# Fitting a minibinder to a response regulator receiver domain

How does a small protein cover a greasy patch while satisfying the polar groups around it? That is the problem posed by this site on a response regulator receiver domain-containing protein from Comamonadaceae, where leucines and an isoleucine lie near acidic side chains and a proline-containing loop.

The target: MNGKRLLVVDDETQATALLKLILESEIEGCSVLVAHDGLEAVDTADRSAPHAVVMDLEMPKLDGERAARLIAKHSRDAQPLLIALSGNVHRLAAMKIGDPFHHLLSKPVDMDGLLAILR

The starting binder, a helical design of 69 residues: MRRRRNRRANTRRVIRYYDSGDPELREFLLELARDIPIDDPDDREYAAELAAEPPERVGMLRLAIAVNR

Modelled complex:
């Protein structure tokens, strides 16, 4: 019963609260941390070393792509799985897998698909 | 087409939590829903899909918006 540590990042607090509820209810043994901007996301990831990060791209202060690059850079040995989740389909279409995100998901999310990635 | 399927599935999932019979979860969801705005033009776009839900669940509209944002 080991816990996966997940980090969910979205500037909309209700979105992070709902996604946290869903993930913790449907992934056995996981714990979900939340952050509401890119700077908070980097700080939280530095402190918690999450197994995966689900990151909204368009946030105030530090955008999600820049935050993800910093998280990857700071993680050294234990790289988290980086998942972009964005309503900006134009921006997603311009991005490449692995640079820095391992998965690029559009909103509204395929929740079963996200759960399968994270399980 | 995939967007609409995902919206409907996500909305039904939140409704299942609301109808789970867990009073603490129901209260948490109602409290969370209270502060979610629904005046965004993008939210109005998929409000028509939400209109297919039973009228007694109109209070869950805000949560359905948030889970699909």
């Amino acid at each position: 019963m080991n816990g996966k540590r997940l980090l969910v990042v979205d500037d909309e607090t209700q979105a992070t609260a709902l996604l946290k509820l869903i993930l913790e209810s449907e992934i056995e043994g996981c714990s979900v941390l939340v952050a509401h901007d890119g700077l908070e996301a980097v700080d939280t990831a530095d402190r918690s070393a999450p197994h995966a990060v689900v990151m909204d791209l368009e946030m105030p202060k530090l955008d999600g792509e820049r935050a993800a690059r910093l998280i990857a850079k700071h993680s050294r040995d234990a790289q988290p799985l980086l998942i972009a989740l964005s309503g900006n389909v134009h921006r997603l279409a311009a991005m490449k897998i692995g640079d820095p995100f391992h998965h690029l998901l559009s909103k509204p999310v395929d929740m079963d698909g996200l759960l399968a990635i994270l399980r | 087409m995939r967007r609409r399927r995902n919206r409907r599935a996500n909305t039904r999932r939140v409704i299942r939590y609301y109808d789970s019979g867990d009073p603490e979860l129901r209260e948490f969801l109602l409290e969370l829903a209270r502060d979610i705005p629904i005046d965004d033009p993008d939210d109005r776009e998929y409000a028509a899909e939400l209109a297919a839900e039973p009228p007694e669940r109109v209070g869950m509209l805000r949560l359905a918006i948030a889970v699909n944002r």

All structures and outcomes here are computed predictions, not measurements. Each step makes one or more substitutions in the current lead, meaning the best design so far. Residues belong to the binder unless identified as the target's.

## Along the target's hydrophobic helix

At the start, N10 hydrogen-bonds to the backbone of target V109 and touches target M111, Y17 meets target I22, S25 and E26, and L32 rests against target Q14, A17 and L18. Would N10V/Y17W/L32Q make the binder better? Probably not; it looks far worse. No reliable bound arrangement emerges. Lost hydrogen bonding and a more polar position 32 could both matter, but their effects cannot be separated.

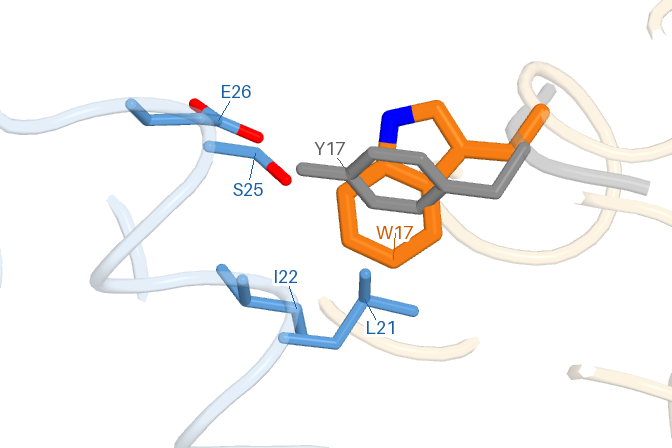
Y17W overlaid on the earlier pose, with the old side chain gray, the new one orange, and target L21, I22, S25 and E26 blue. Throughout, dashed lines are the polar contacts of just the one model drawn; the text counts only contacts that most of the models share.

L29 only grazes target L18 and L21. Is L29R an upgrade or a downgrade? A large predicted downgrade. The binder can no longer be placed with confidence, perhaps because a charge fits poorly beside these leucines or disturbs the binder's own packing.

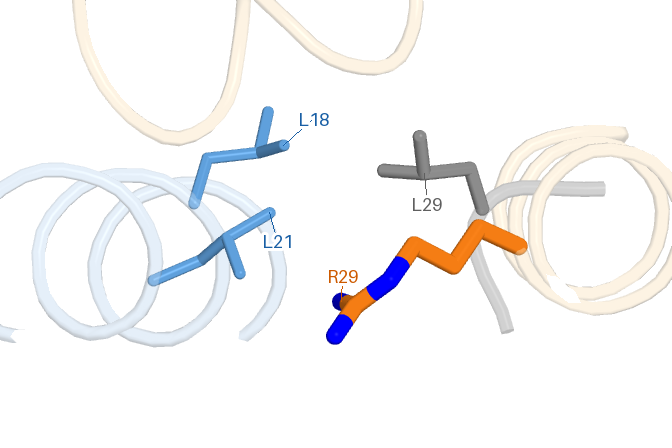
L29R overlaid on the earlier pose, beside target L18 and L21.

L25 leans on target L21. Does L25I improve binding over the current lead? No, predicted binding is on a par, so L25 stays. Isoleucine makes no consistent target contact, suggesting that this one is dispensable.

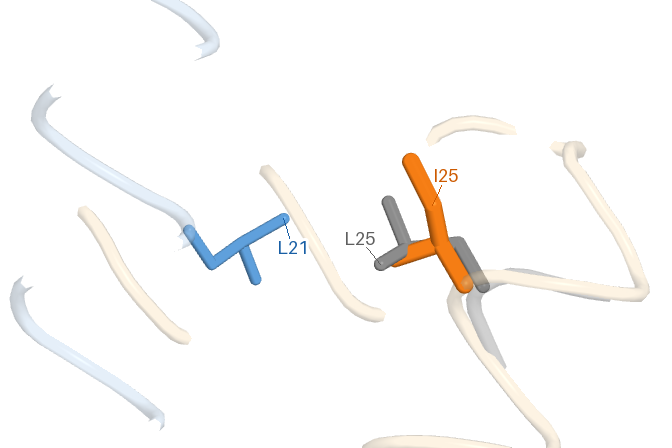
L25I beside target L21.

R13 lies against target I22 and M111 and forms salt bridges with target E26 and D112. Y17 hydrogen-bonds to target E26, and R69 pairs with target E12. Does R13P/Y17L/R69Q push affinity up or down? Sharply down, in the prediction. The binder's placement becomes uncertain. The substitutions remove several partners for the target's acids, and proline may also break the first helix.

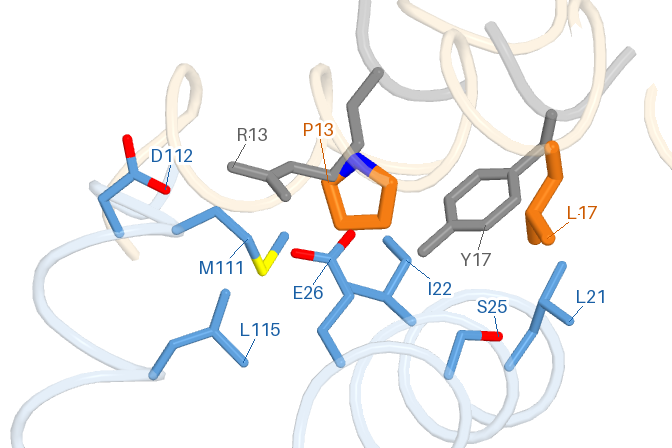
Y17L and R13P overlaid on the earlier pose, with target L21, I22, S25, E26, M111, D112 and L115.

N6 sits along target P108, V109 and D110, hydrogen-bonding to the proline's backbone. L25 touches target L21, and D35 brushes target Q14. Does N6R/L25S/D35T weaken or strengthen binding? It is predicted to weaken it. R6 now hydrogen-bonds to target S106 and T35 to target Q14, while S25 has no lasting contact. The new bonds may not repay the lost backbone bond and hydrophobic packing.

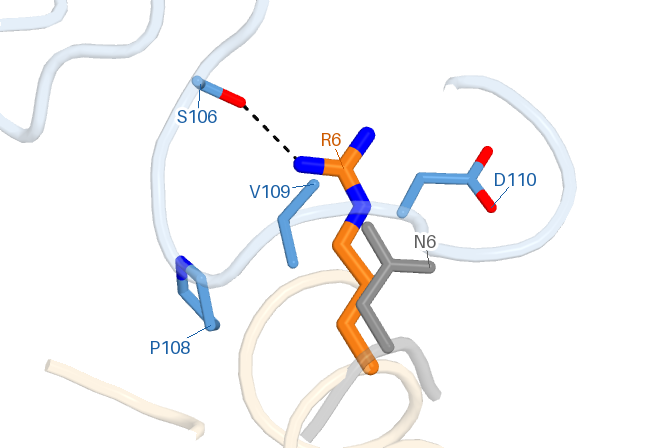
N6R with target S106, P108, V109 and D110.

## Behind and beside the contact face

Y46, in the third helix, makes no consistent target contact. Would Y46F make the binder better? Probably, yes, and by a wide margin; it becomes the current lead. F46 does not engage the target either, but V14 and V67 now meet target L18, and A66 meets target A15. Meanwhile, N10 leaves target M111 and L32 leaves target L18. Removing the hydroxyl may let the binder's helices settle differently against the patch.

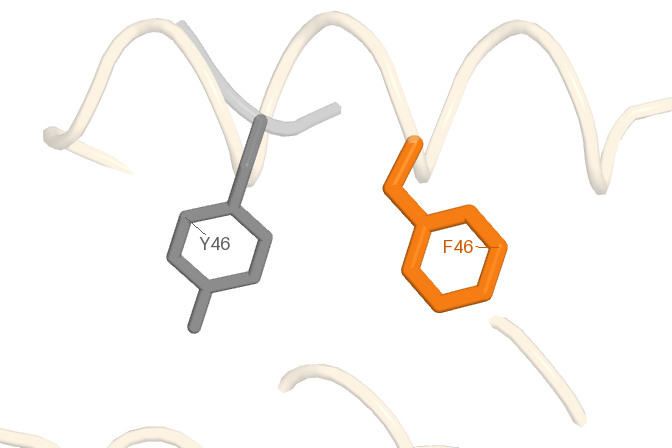
Y46F, with the old binder overlaid on the new pose and no target residue close enough to draw.

M1 also lacks a regular target partner. Is M1D an upgrade or a downgrade? A predicted upgrade, and it is carried forward. D1 gains no contact that would explain this. Aspartate near a helix's beginning can stabilize it, which is one possible reason.

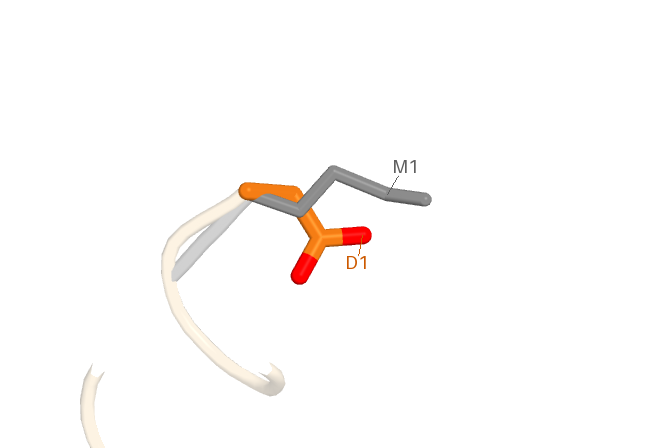
M1D, with no target residue close enough to draw.

A64, in the fourth helix, just reaches target L18. Does A64L improve on the current lead? No, predicted binding declines steeply. L64 finds no stable target contact. V14 loses target L18 and A66 loses target Q14 and A15, although L32 regains target L18 and R16 pairs with target E26. The extra bulk probably shifts the helices.

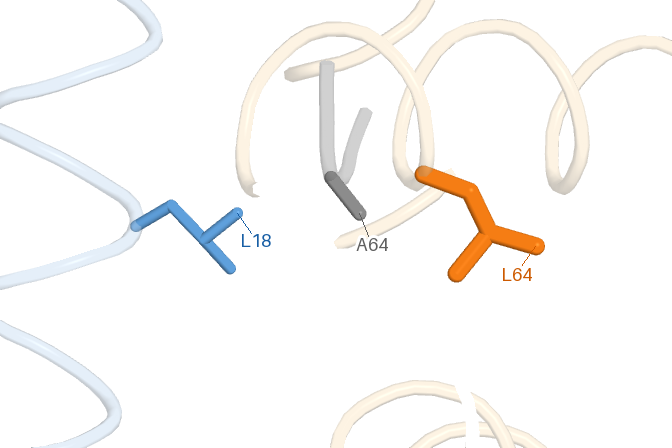
A64L near target L18.

## Between the target's helix and loop

N6 still bonds to the backbone of target P108, Y17 touches target L21 and I22 and bonds to target E26, and V67 rests on target L18 and L19. Does N6L/Y17K/V67L push affinity up or down? Up, by prediction, and all three join the current lead. L6 gives up the hydrogen bond but stays against target P108 and D110. K17 forms a salt bridge with target E26 and a hydrogen bond with target S25. L67 spans target L18, L19, V109 and M111. Charge pairing and fuller hydrophobic coverage are both plausible contributors, though no single substitution can take the credit.

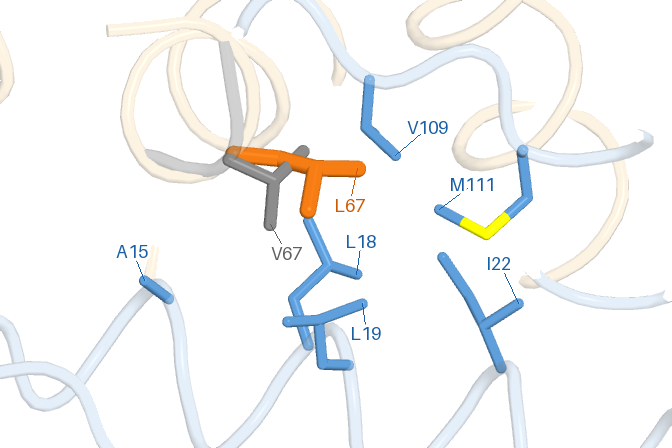
V67L among target A15, L18, L19, I22, V109 and M111.

N10 retains its hydrogen bond to the backbone of target V109. Does N10Y weaken or strengthen binding? It greatly weakens modelled binding. Y10 lies against target L18, I22 and M111 but loses the bond, and N68 bonds to that backbone instead. A small amide seems to suit this spot better than a bulky ring, consistent with the earlier variant containing N10V.

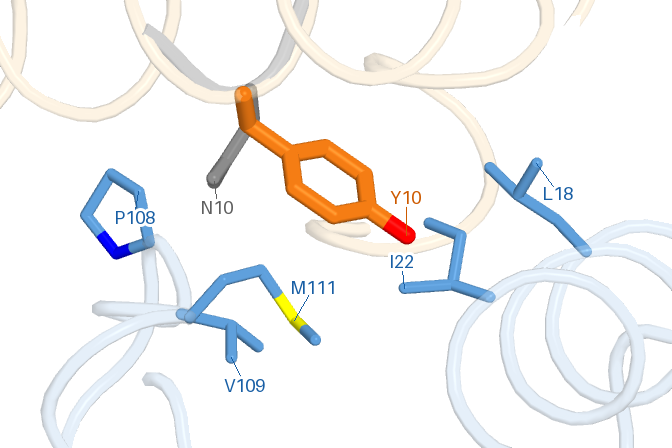
N10Y with target L18, I22, P108, V109 and M111.

S20, in the first helix, has no persistent target contact. Would S20E make the binder better? Probably not; it looks unchanged, and serine stays. E20 finds no partner either, which likely explains the indifference.

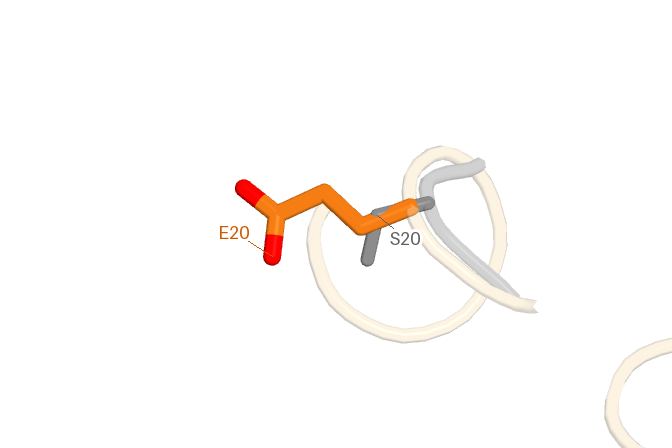
S20E, with no target residue close enough to draw.

K17 engages target I22, S25 and E26, I36 touches target Q14, and N68 touches target P108. Is K17A/I36E/N68S an upgrade or a downgrade? A large downgrade is expected. A17 loses its hold, while E36 and S68 only skim the target. Contacts appear elsewhere, including a hydrogen bond from R2 to target S106, but apparently cannot offset loosening several parts of the rim together.

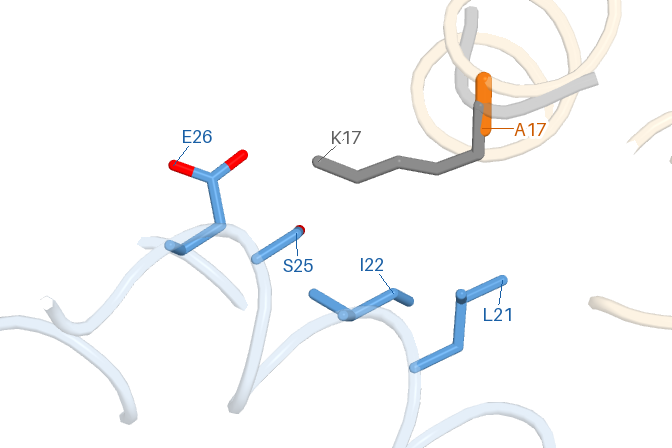
K17A with target L21, I22, S25 and E26.

## The binder's fourth helix and a nearby loop

L67 links target L18 and L19 with target V109 and M111. Does L67Q improve binding? No, computed binding falls sharply. Q67 keeps only target L18. A polar amide is probably a poor match for this oily hollow.

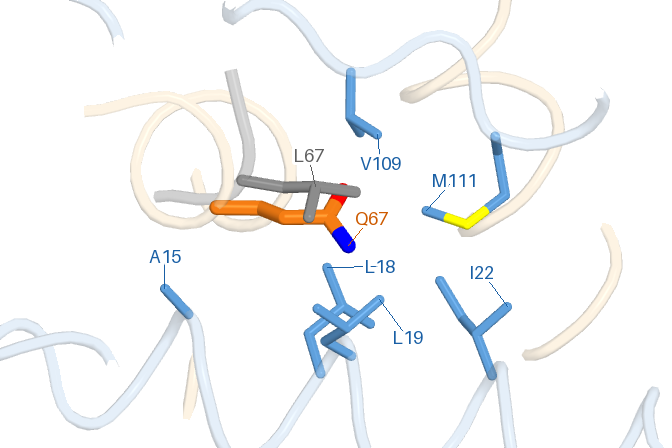
L67Q among target A15, L18, L19, I22, V109 and M111.

P54 sits in a loop with no regular target contact. Does P54R push affinity up or down? Neither direction, the prediction suggests, so proline remains. R54 gains no partner. K17 slips from target I22, L63 from target L18 and L67 from target M111, so those contacts appear expendable.

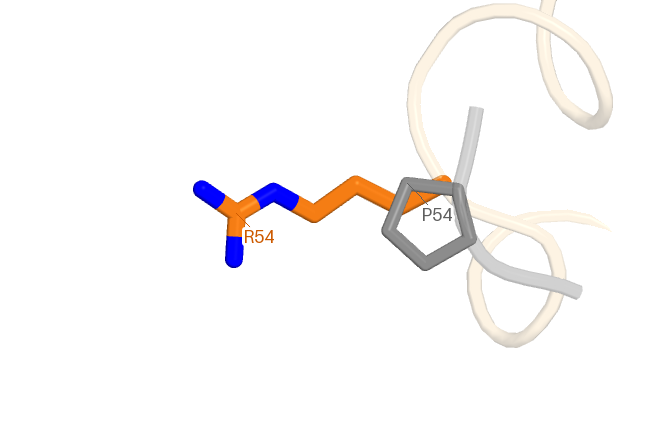
P54R, with no target residue close enough to draw.

With L67 still seated against target L18, L19, V109 and M111, does L67G weaken or strengthen binding? It weakens predicted binding severely. No convincing complex forms. Glycine removes the side chain and can destabilize a helix; together with L67Q, this points to a need for hydrophobic bulk here.

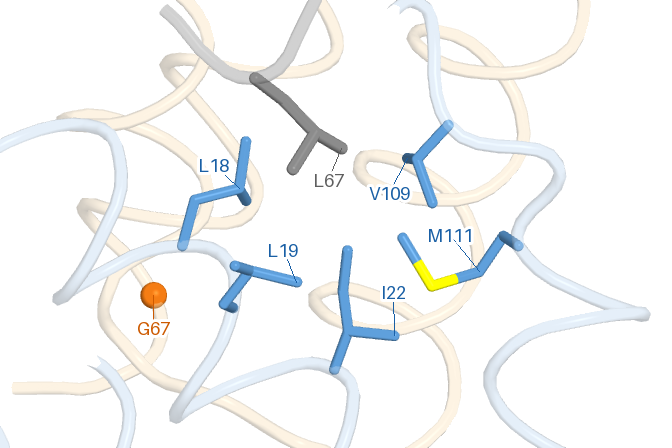
L67G overlaid on the earlier pose, with target L18, L19, I22, V109 and M111.

## Arginines of the binder's first helix

R13 touches target I22 and M111 and pairs with target E26 and D112. Would R13L make the binder better? Probably not; it looks unchanged, and arginine is kept. L13 loses both salt bridges but preserves the packing, suggesting that a nonpolar surface is enough here. Losing this charge alone is therefore unlikely to explain the earlier variant containing R13P.

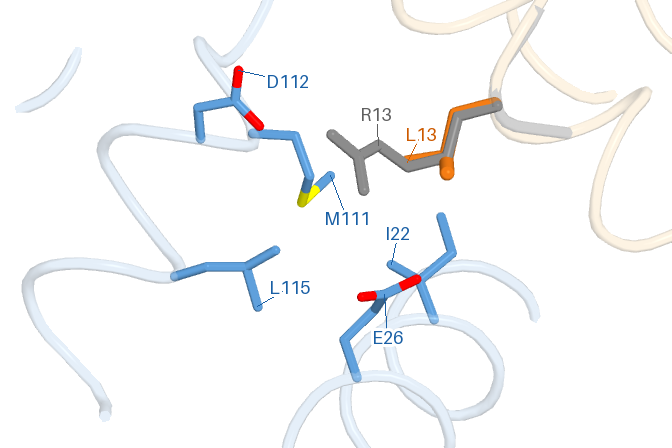
R13L with target I22, E26, M111, D112 and L115.

R7 rests against target P108. Is R7W an upgrade or a downgrade? A large predicted downgrade. W7 still touches target P108, and N68 gains a bond to the backbone of target V109. The contacts lost elsewhere match those lost harmlessly with P54R, so they do not explain the drop. The ring's bulk or the missing charge may be responsible.

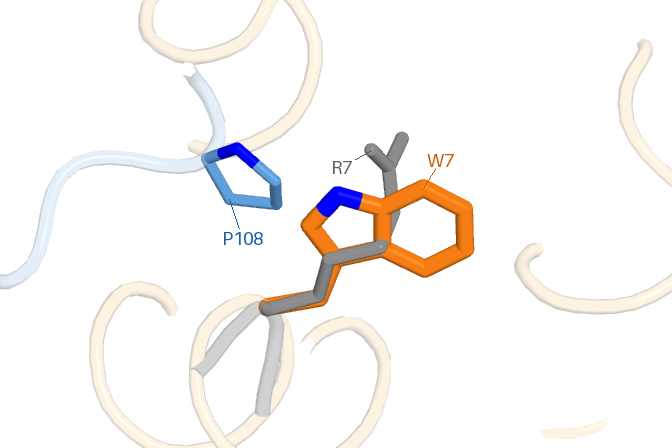
R7W beside target P108.

## What this target wants from a binder

The best design overall carries M1D/N6L/Y17K/Y46F/V67L and is predicted to bind far better than the start.

Its sequence: DRRRRLRRANTRRVIRKYDSGDPELREFLLELARDIPIDDPDDREFAAELAAEPPERVGMLRLAIALNR

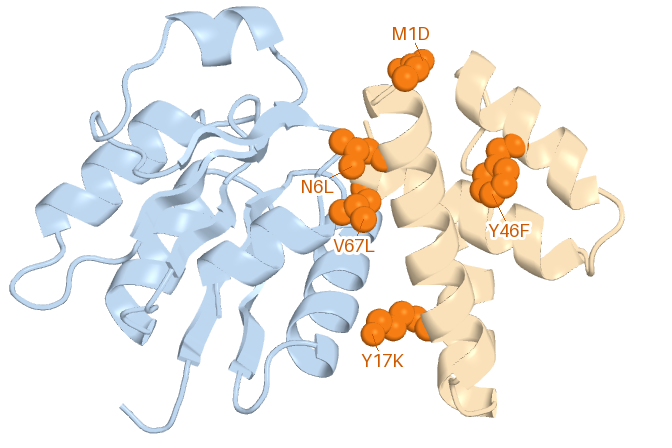
The whole final complex, with the target pale blue, the binder pale orange and side chains that differ from the start as orange spheres.

The predictions favor a hydrophobic center, with leucine at position 67 reaching from target L18 and L19 toward target V109, supported by V14 on target L18 and L29 on target L21. Beside it, they favor a small hydrogen-bonding side chain, N10, facing the backbone of target V109.

At the rim, the favored design has R7 against target P108, K17 near target S25 and E26, and nonpolar L32 and I36 against target Q14, although positions 17, 32 and 36 were changed only alongside others. Position 13 accepts arginine or leucine over target I22 and M111. Off the contact face, phenylalanine at 46 and aspartate at 1 are preferred, presumably through effects on the binder's own structure.

The predictions argue against glutamine or glycine at 67, arginine at 29, leucine in place of the small A64, and large aromatic rings at 7 or 10. Added hydrophobic bulk appears useful only where the interface has room for it.